Q: The target is an HMA domain-containing protein from Methylobacteriaceae: MVRYKVEKMGCGGCAKGVTRAVLGVEPEARVDIDLGAKLVTVSGAGGPAERIARAITAAGYPAEPLPAAA

The starting binder is an antibody Fv: VH: QVQLVESGGGVVRPGRSLRLSCAASGFTFSDYSMNWVRQAPGKGLEWVAYISSLSDTIYYRDSVKGRFTISRDDSKNTLYLQMNSLRTEDTAVYYCARLRSIFVSSEPSDDDDDVWGLGTTVTVSS VL: DIVMTQSPLSLSVTPGEPASISCRSSQSLDEDDDFDLVDWYLQKPGHSPQLLIYLASNRASGVPDRFSGSGSGTEYTLKISRVEAEDVGVYYCMQHWEYPLTFGQGTKLEIK

Here is the predicted structure of the unmutated complex.
């Protein structure tokens, strides 16, 4: 799984937009949103983390993948 | 099993301080944002404070801002609430809570559920 | 801050009969989508709150199907199709559209 920091995700409407963007390129993935932290966790994705980050960014929400937990 | 256990409640006079602790077990504490929620006697639930999993984002309800400090020590799996300048209106049971994240997926699990402690009682009276 | 207003604040129900609790938000909790950022909780006497319904209409793990949630915009409803004795307690709606998180005042459900 990969986590993304999405600083412009300010409310529930933004969270819905981010979720749609992820599922548009990874329809079998699970998307978890922590709105307070501006944090998106994507599990079960088959493709590279960069593809997802581009999809979120293209939806209007610049996204930065976080490093994997050690 | 997933568990949250609060401690540090007590009876104090107005203007004094208390520090609440919440010990977490049965899950990876550092992966989760945490909340304090309180309930005054005979009253409803009131959210108090939030701290993100990375500790980089913190929110407070307005009535405690500047007086209460939420913090966490991930190495001890412990959430804290430092309560300064206590007032009678802060009298409540204080719950430590891991609230459910927003998710859109087909497969809910027990790991997605809220986790609440049993609460610790704070009484502020003269 | 988003204010959540519940009604009724108290209800007394004969076992086997339906119950309905409403929650109104001071601003819309959706924009153009099917799910809403409203959760419902039950606090049974002497217990911590437990999640019943998340995202307005989804039952949490282990919640009986006699509980259902619906609504959109500013109006949300929790329904119990057939009230049982174990359903007594106080019901709260909560929004997590934005911080601060806010709860409704609570609705006390009793058996008459």
């Amino acid at each position: 799984m990969v986590r993304y920091k999405v600083e412009k995700m300010g409310c529930g409407g933004c969270a819905k937009g981010v979720t749609r963007a992820v599922l548009g390129v990874e329809p079998e993935a699970r998307v978890d949103i922590d709105l307070g932290a501006k944090l998106v966790t994507v599990s079960g994705a088959g493709g590279p983390a960069e593809r997802i980050a581009r999809a979120i960014t293209a939806a209007g929400y610049p996204a930065e993948p976080l490093p994997a937990a050690a | 099993q997933v568990q949250l256990v609060e401690s540090g409640g007590g009876v104090v006079r107005p203007g004094r301080s208390l520090r609440l602790s919440c010990a977490a077990s049965g899950f990876t504490f550092s992966d989760y944002s945490m909340n304090w929620v309180r309930q005054a006697p005979g009253k409803g639930l009131e959210w108090v404070a939030y701290i993100s999993s990375l500790s980089d984002t913190i929110y407070y309800r307005d009535s405690v801002k500047g007086r209460f400090t939420i913090s966490r020590d991930d190495s001890k799996n412990t959430l804290y609430l430092q309560m300064n300048s206590l007032r009678t209106e802060d009298t409540a049971v204080y719950y430590c809570a891991r609230l459910r994240s927003i998710f859109v997926s087909s497969e809910p699990s027990d790991d997605d559920d809220d986790v609440w402690g049993l609460g610790t009682t704070v009484t502020v009276s003269s | 801050d988003i204010v959540m207003t519940q009604s009724p604040l108290s209800l007394s129900v004969t076992p086997g009969e339906p119950a309905s609790i409403s929650c109104r938000s001071s601003q819309s909790l959706d924009e153009d989508d099917d799910f809403d950022l409203v959760d419902w909780y039950l606090q049974k006497p002497g217990h911590s709150p437990q999640l019943l319904i998340y995202l307005a209409s989804n039952r949490a793990s282990g919640v009986p199907d006699r509980f259902s949630g619906s609504g959109s915009g500013t109006e949300y409803t929790l329904k119990i199709s057939r009230v049982e004795a174990e359903d007594v307690g106080v019901y709260y709606c909560m929004q997590h559209w934005e911080y601060p998180l806010t709860f409704g005042q609570g609705t006390k459900l009793e058996i008459k």

Where do they meet?

A: All structures and binding effects here are computed predictions, not experimental measurements. Numbering is sequential along each chain; H: and L: mark the antibody's heavy and light chains, and target residues have no prefix.

CDR-H3 lies along the target strand around R30 to I33, making backbone hydrogen bonds with it. CDR-H1 and CDR-H2 cover D34, G36 and A37 and reach K5. The light chain meets C11, the helix carrying G12, G13 and K16, and also G36. The best design so far serves as the template for each mutant.

Q: Does the L:Y99F mutant gain or lose affinity?

A: Neither; predicted affinity is about the same. This CDR-L3 ring rests against G36 with or without its hydroxyl, which suggests that the hydroxyl adds little. The template keeps tyrosine.

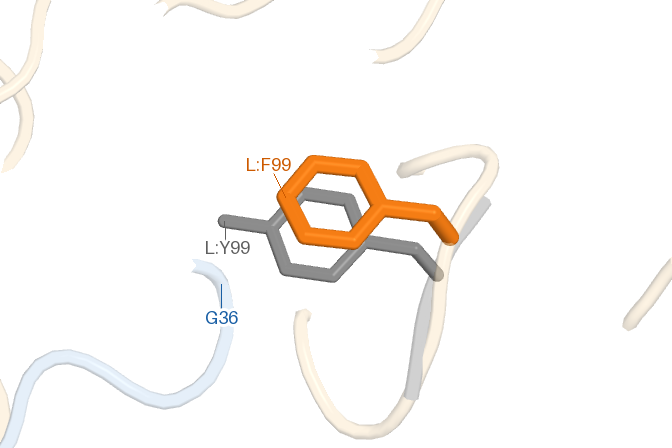
L:Y99F beside G36, with the old side chain gray, the new one orange and target residues blue. In every panel, a dashed line is a polar contact in that particular model; the text goes by what most predictions agree on, which may be fewer bonds.

Q: Is H:Y50S/L:W97I/L:Y99N harmful or helpful?

A: Harmful, by prediction, so it is set aside. In the template, H:Y50 hydrogen-bonds to D34 and the A37 backbone, L:W97 covers C11 to G13, and both tyrosines touch G36. The mutant cannot be placed reliably, so its contacts are unknown. Removing three aromatic side chains probably strips away too much contact surface, though no single mutation can be blamed.

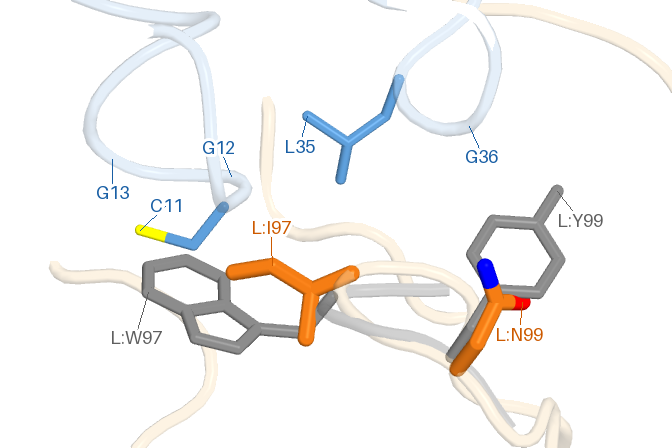
L:W97I/L:Y99N laid onto the template's pose, with C11, G12, G13, L35 and G36.

Q: Is H:T57Y predicted to bind more strongly?

A: Yes, it is predicted to bind far more strongly. Threonine at this CDR-H2 position contacts G36 and A37. Tyrosine keeps both, extends to K38 and hydrogen-bonds to E7. The likely advantage is reach: the ring supplies packing surface while carrying a hydroxyl out to the carboxylate. This becomes the template.

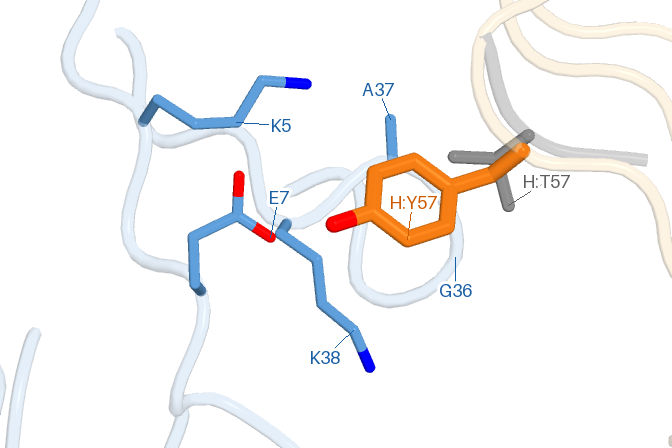
H:T57Y among K5, E7, G36, A37 and K38.

Q: Is H:D56Q worth pursuing for binding?

A: No, its computed binding is far worse. The CDR-H2 aspartate forms a salt bridge with K5, whereas neutral glutamine only grazes K5 and E7. Polarity alone seems a poor substitute for the negative charge, and aspartate stays.

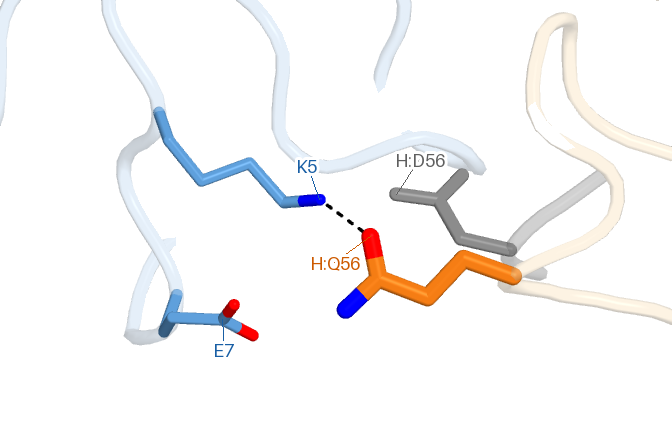
H:D56Q near K5 and E7.

Q: Does H:L54F/H:Y57T/L:W97F outperform the template?

A: No, it is predicted to underperform by a wide margin. The binder shifts on the target. H:F54 in CDR-H2 lies against R3, which leucine only brushes, and against P67 to A69. Meanwhile H:T57 trades the tyrosine's contacts for a hydrogen bond to K5, and L:F97 loses the hold on G12 and G13. The new packing apparently cannot compensate, and the template stands.

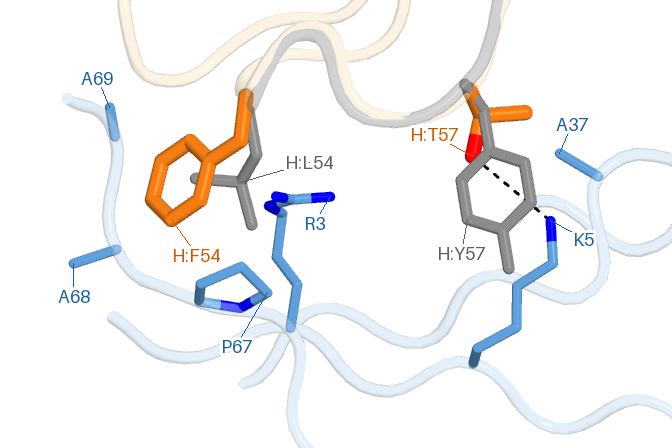
H:Y57T/H:L54F with R3, K5, A37 and P67 to A69, the old binder laid onto the new pose.

Q: Is binding better after H:Y50N/H:Y57N, or not?

A: Not better; it is modelled as worse. H:N50 has no lasting target contact, giving up the bonds to D34 and A37. H:N57 touches G36 and bonds to K5 instead of E7. Elsewhere H:L54 gains contact with L39, but H:D56 sits near the similarly charged E7. Asparagine is probably too short to stand in for these tyrosines, and both are retained.

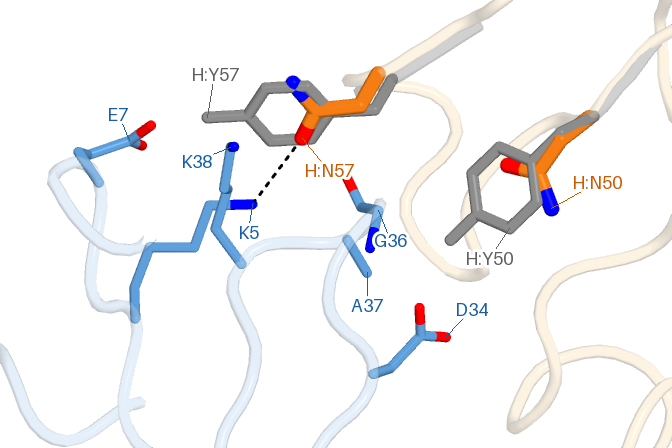
H:Y50N/H:Y57N with K5, E7, D34 and G36 to K38.

Q: Tell me whether H:S33Q gains or loses affinity.

A: It loses predicted affinity. The CDR-H1 serine hydrogen-bonds to D34, while glutamine merely leans against it. A short hydroxyl side chain seems to suit that spacing better than a long amide, so serine stays.

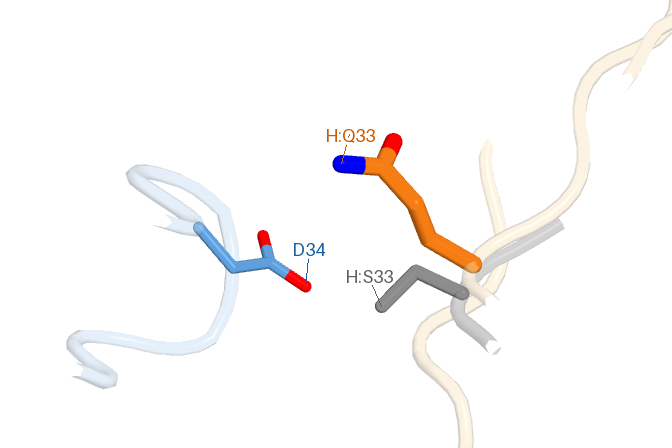
H:S33Q beside D34.

Q: Is H:D112Y harmful or helpful?

A: Neither, according to the prediction. This CDR-H3 aspartate forms a salt bridge with R30 but also lies near the negative D32. Tyrosine packs against both. Losing an attraction may be offset by added packing and relief from repulsion. The template is unchanged.

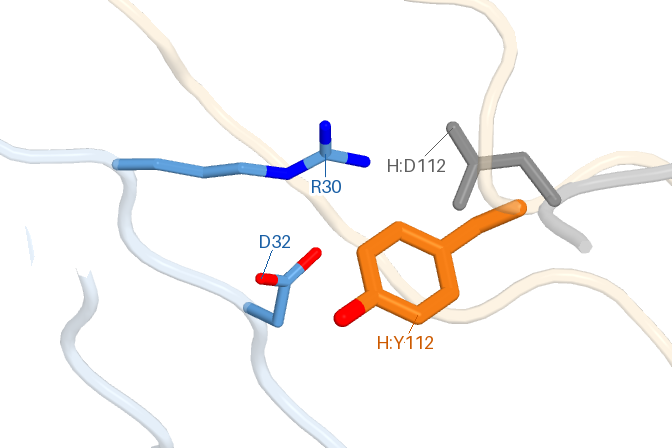
H:D112Y with R30 and D32.

Q: Is H:S52P expected to bind more strongly?

A: No, it is expected to bind more weakly. Either residue touches A37, but with proline, H:Y57 loses its contact with G36. Proline restricts the backbone and may alter how CDR-H2 presents that tyrosine. Serine is kept.

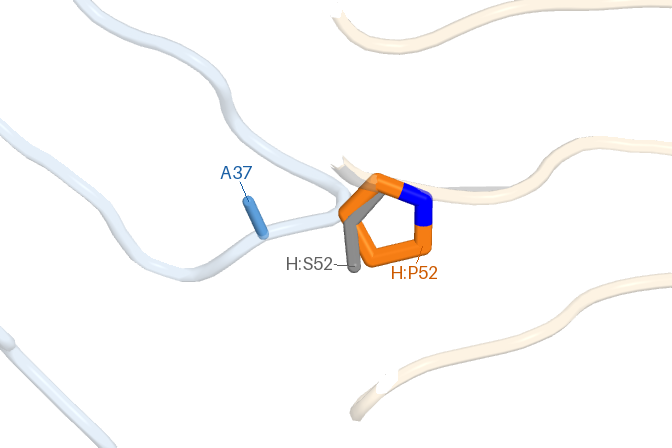
H:S52P beside A37.

Q: Is L:E98M worth pursuing?

A: Not for binding, which is computed to be about the same. The CDR-L3 glutamate has no consistent partner on the target. Methionine reaches C11, but that contact seems to add little, and the mutation is not carried forward.

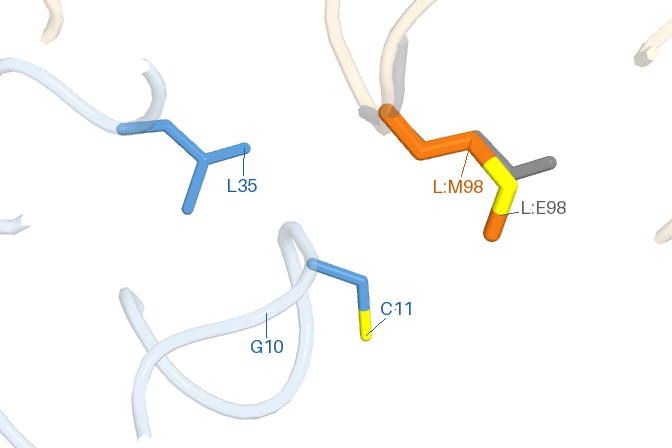
L:E98M near G10, C11 and L35.

Q: Does H:S101N/H:D112R/L:L37V outperform the template?

A: Yes, it is predicted to, and it becomes the template. In CDR-H3, H:S101 only skims the strand, whereas asparagine hydrogen-bonds to D32 and fits along D32 to D34. H:R112 forms a salt bridge with D32, replacing the aspartate's bridge to R30. In CDR-L1, L:V37 gives up a faint contact with G12, and elsewhere H:I102 stops packing against I33. Better pairing with D32 is a plausible cause, but the three mutations' shares cannot be separated.

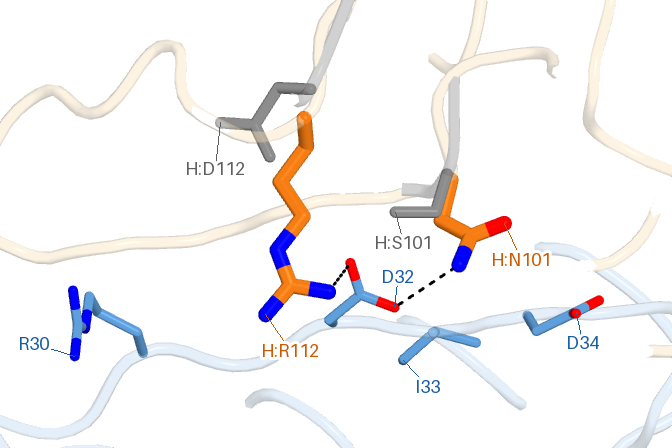
H:S101N/H:D112R with R30, D32, I33 and D34.

Q: Is binding better after H:F103I, or not?

A: Better, yes, as modelled. Isoleucine at this CDR-H3 position keeps the phenylalanine's contacts with R30 and D32 and drops V31, while L:D34 gains a salt bridge with K16. The local contacts don't readily explain the improvement. The template takes on isoleucine.

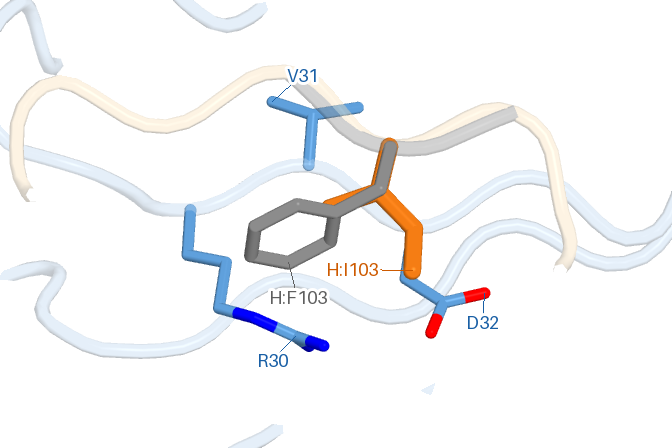
H:F103I against R30, V31 and D32.

Q: Does H:Y57I/H:I103R/L:W97Y gain or lose affinity?

A: It loses a great deal of predicted affinity and is dropped. H:I57 still covers G36 to K38 but cannot hydrogen-bond to E7. H:R103 gives up the packing against R30 and hardly meets the strand, perhaps because two arginines repel. L:Y97 holds C11 and G12 but misses G13. New contacts from H:L54 to L39 and H:I102 to L35 apparently do not offset these combined losses.

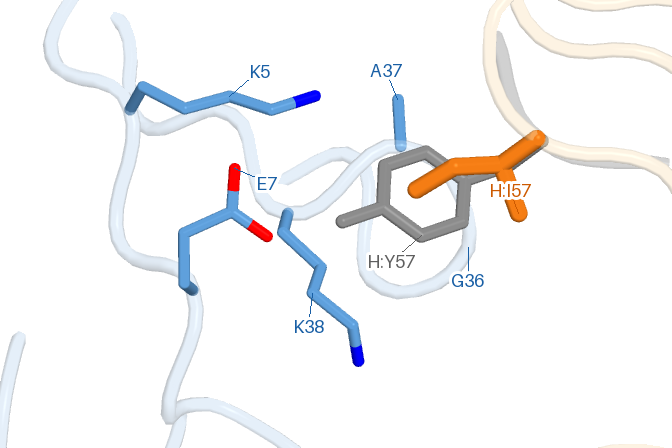
H:Y57I among K5, E7, G36, A37 and K38.

Q: Is H:N101S/L:W97F harmful or helpful?

A: Harmful, the prediction suggests. H:S101 manages a hydrogen bond to D32 here, but lacks the asparagine's packing along D32 to D34. L:F97 preserves the backbone bond to G12 but leaves G13 uncovered. With both bonds intact, reduced packing at one or both positions is the likely cost. Neither mutation is kept.

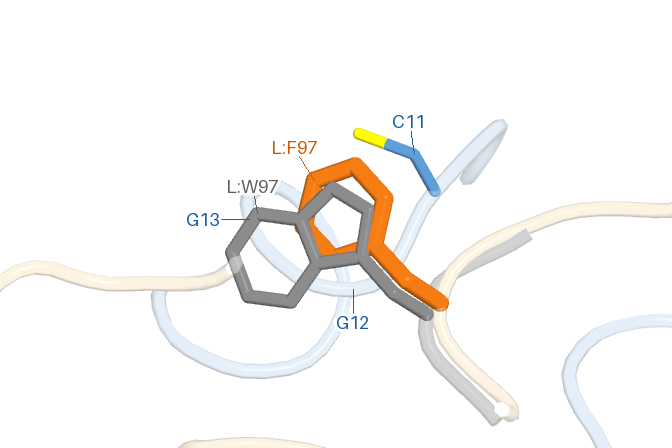
L:W97F with C11, G12 and G13.

Q: Is H:S106K/H:R112D predicted to bind more strongly?

A: Yes, its predicted binding is stronger, making it the new template. In CDR-H3, H:S106 scarcely reaches E28 and A29, while lysine lies against E28 and forms a salt bridge with it. In the outgoing template, H:R112 sits near the positive R30; returning to aspartate restores a salt bridge there. Elsewhere L:F35 gains a backbone hydrogen bond to K16 and loses A15, and L:D34 loses its bridge to K16. Better charge matching probably helps, through either mutation or both.

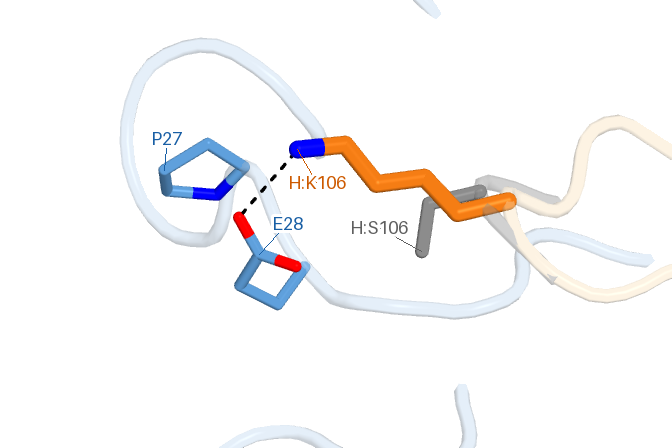
H:S106K near P27 and E28.

Q: Is H:I102V worth pursuing for binding?

A: No, it is computed to bind worse. Valine keeps the backbone bond to I33 and the contact with L35, and adds packing against I33. Its CDR-H3 neighbours gain backbone bonds to the strand, but H:N101 lets go of D32 and H:I103 of R30. Removing one carbon may resettle the loop at the expense of those side-chain contacts. Isoleucine stays.

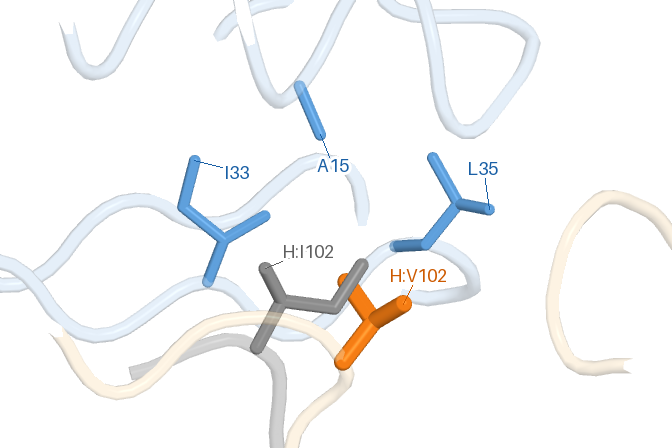
H:I102V with A15, I33 and L35.

Q: Does H:I102V/H:I103R outperform the template?

A: No, its predicted binding is far weaker, so the template stands. H:V102 retains the backbone bond to I33 but loses L35. H:R103 forms a salt bridge with D32, yet presses against the positive R30. The drop is larger than with H:I102V alone, suggesting that arginine adds a penalty where uncharged isoleucine can lie against both target residues.

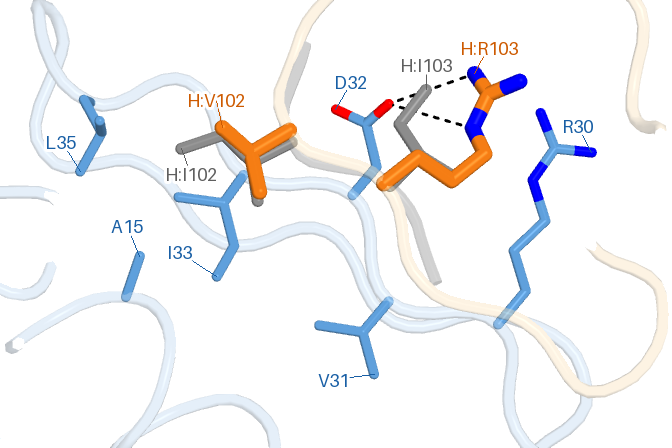
H:I102V/H:I103R with A15, R30 to I33 and L35.

Q: Which design ranks best overall?

A: The one carrying H:T57Y/H:S101N/H:F103I/H:S106K/L:L37V, with H:D112 as at the start. It is predicted to bind far better than the starting Fv, and its interface is modelled with confidence.

Its sequence is: VH: QVQLVESGGGVVRPGRSLRLSCAASGFTFSDYSMNWVRQAPGKGLEWVAYISSLSDYIYYRDSVKGRFTISRDDSKNTLYLQMNSLRTEDTAVYYCARLRNIIVSKEPSDDDDDVWGLGTTVTVSS VL: DIVMTQSPLSLSVTPGEPASISCRSSQSLDEDDDFDVVDWYLQKPGHSPQLLIYLASNRASGVPDRFSGSGSGTEYTLKISRVEAEDVGVYYCMQHWEYPLTFGQGTKLEIK

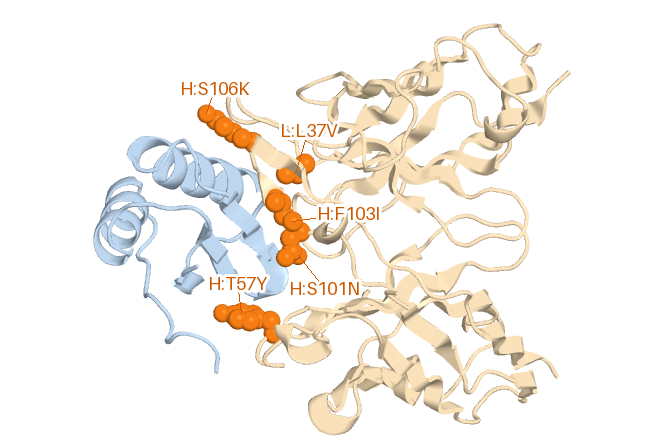
The final complex, with the target pale blue, the binder pale orange and side chains that differ from the start as orange spheres.

Q: What does this target want from a binder?

A: Around K5, E7 and D34 to K38, the predictions favor a negative charge at H:D56, a ring with a hydroxyl at H:Y57 and a small hydrogen-bond donor at H:S33. Along the R30 to I33 strand, they favor isoleucine at both H:I102 and H:I103. Single mutations support each of these choices.

Combined mutations give less direct support for H:N101 against D32, H:K106 opposite E28, and large aromatics at H:Y50 and L:W97, where target glycines leave the backbone open to a flat ring. The final model also has backbone pairing from H:I102 and H:V104, and CDR-L1 aspartates facing K16 and R20, though no mutant isolates these interactions.

There is some latitude at L:E98, L:Y99 and H:D112, which tolerate methionine, phenylalanine and tyrosine respectively. The predictions disfavor removing the charge opposite K5, putting proline in place of H:S52 or arginine in place of H:I103, and shrinking several interface aromatics at once.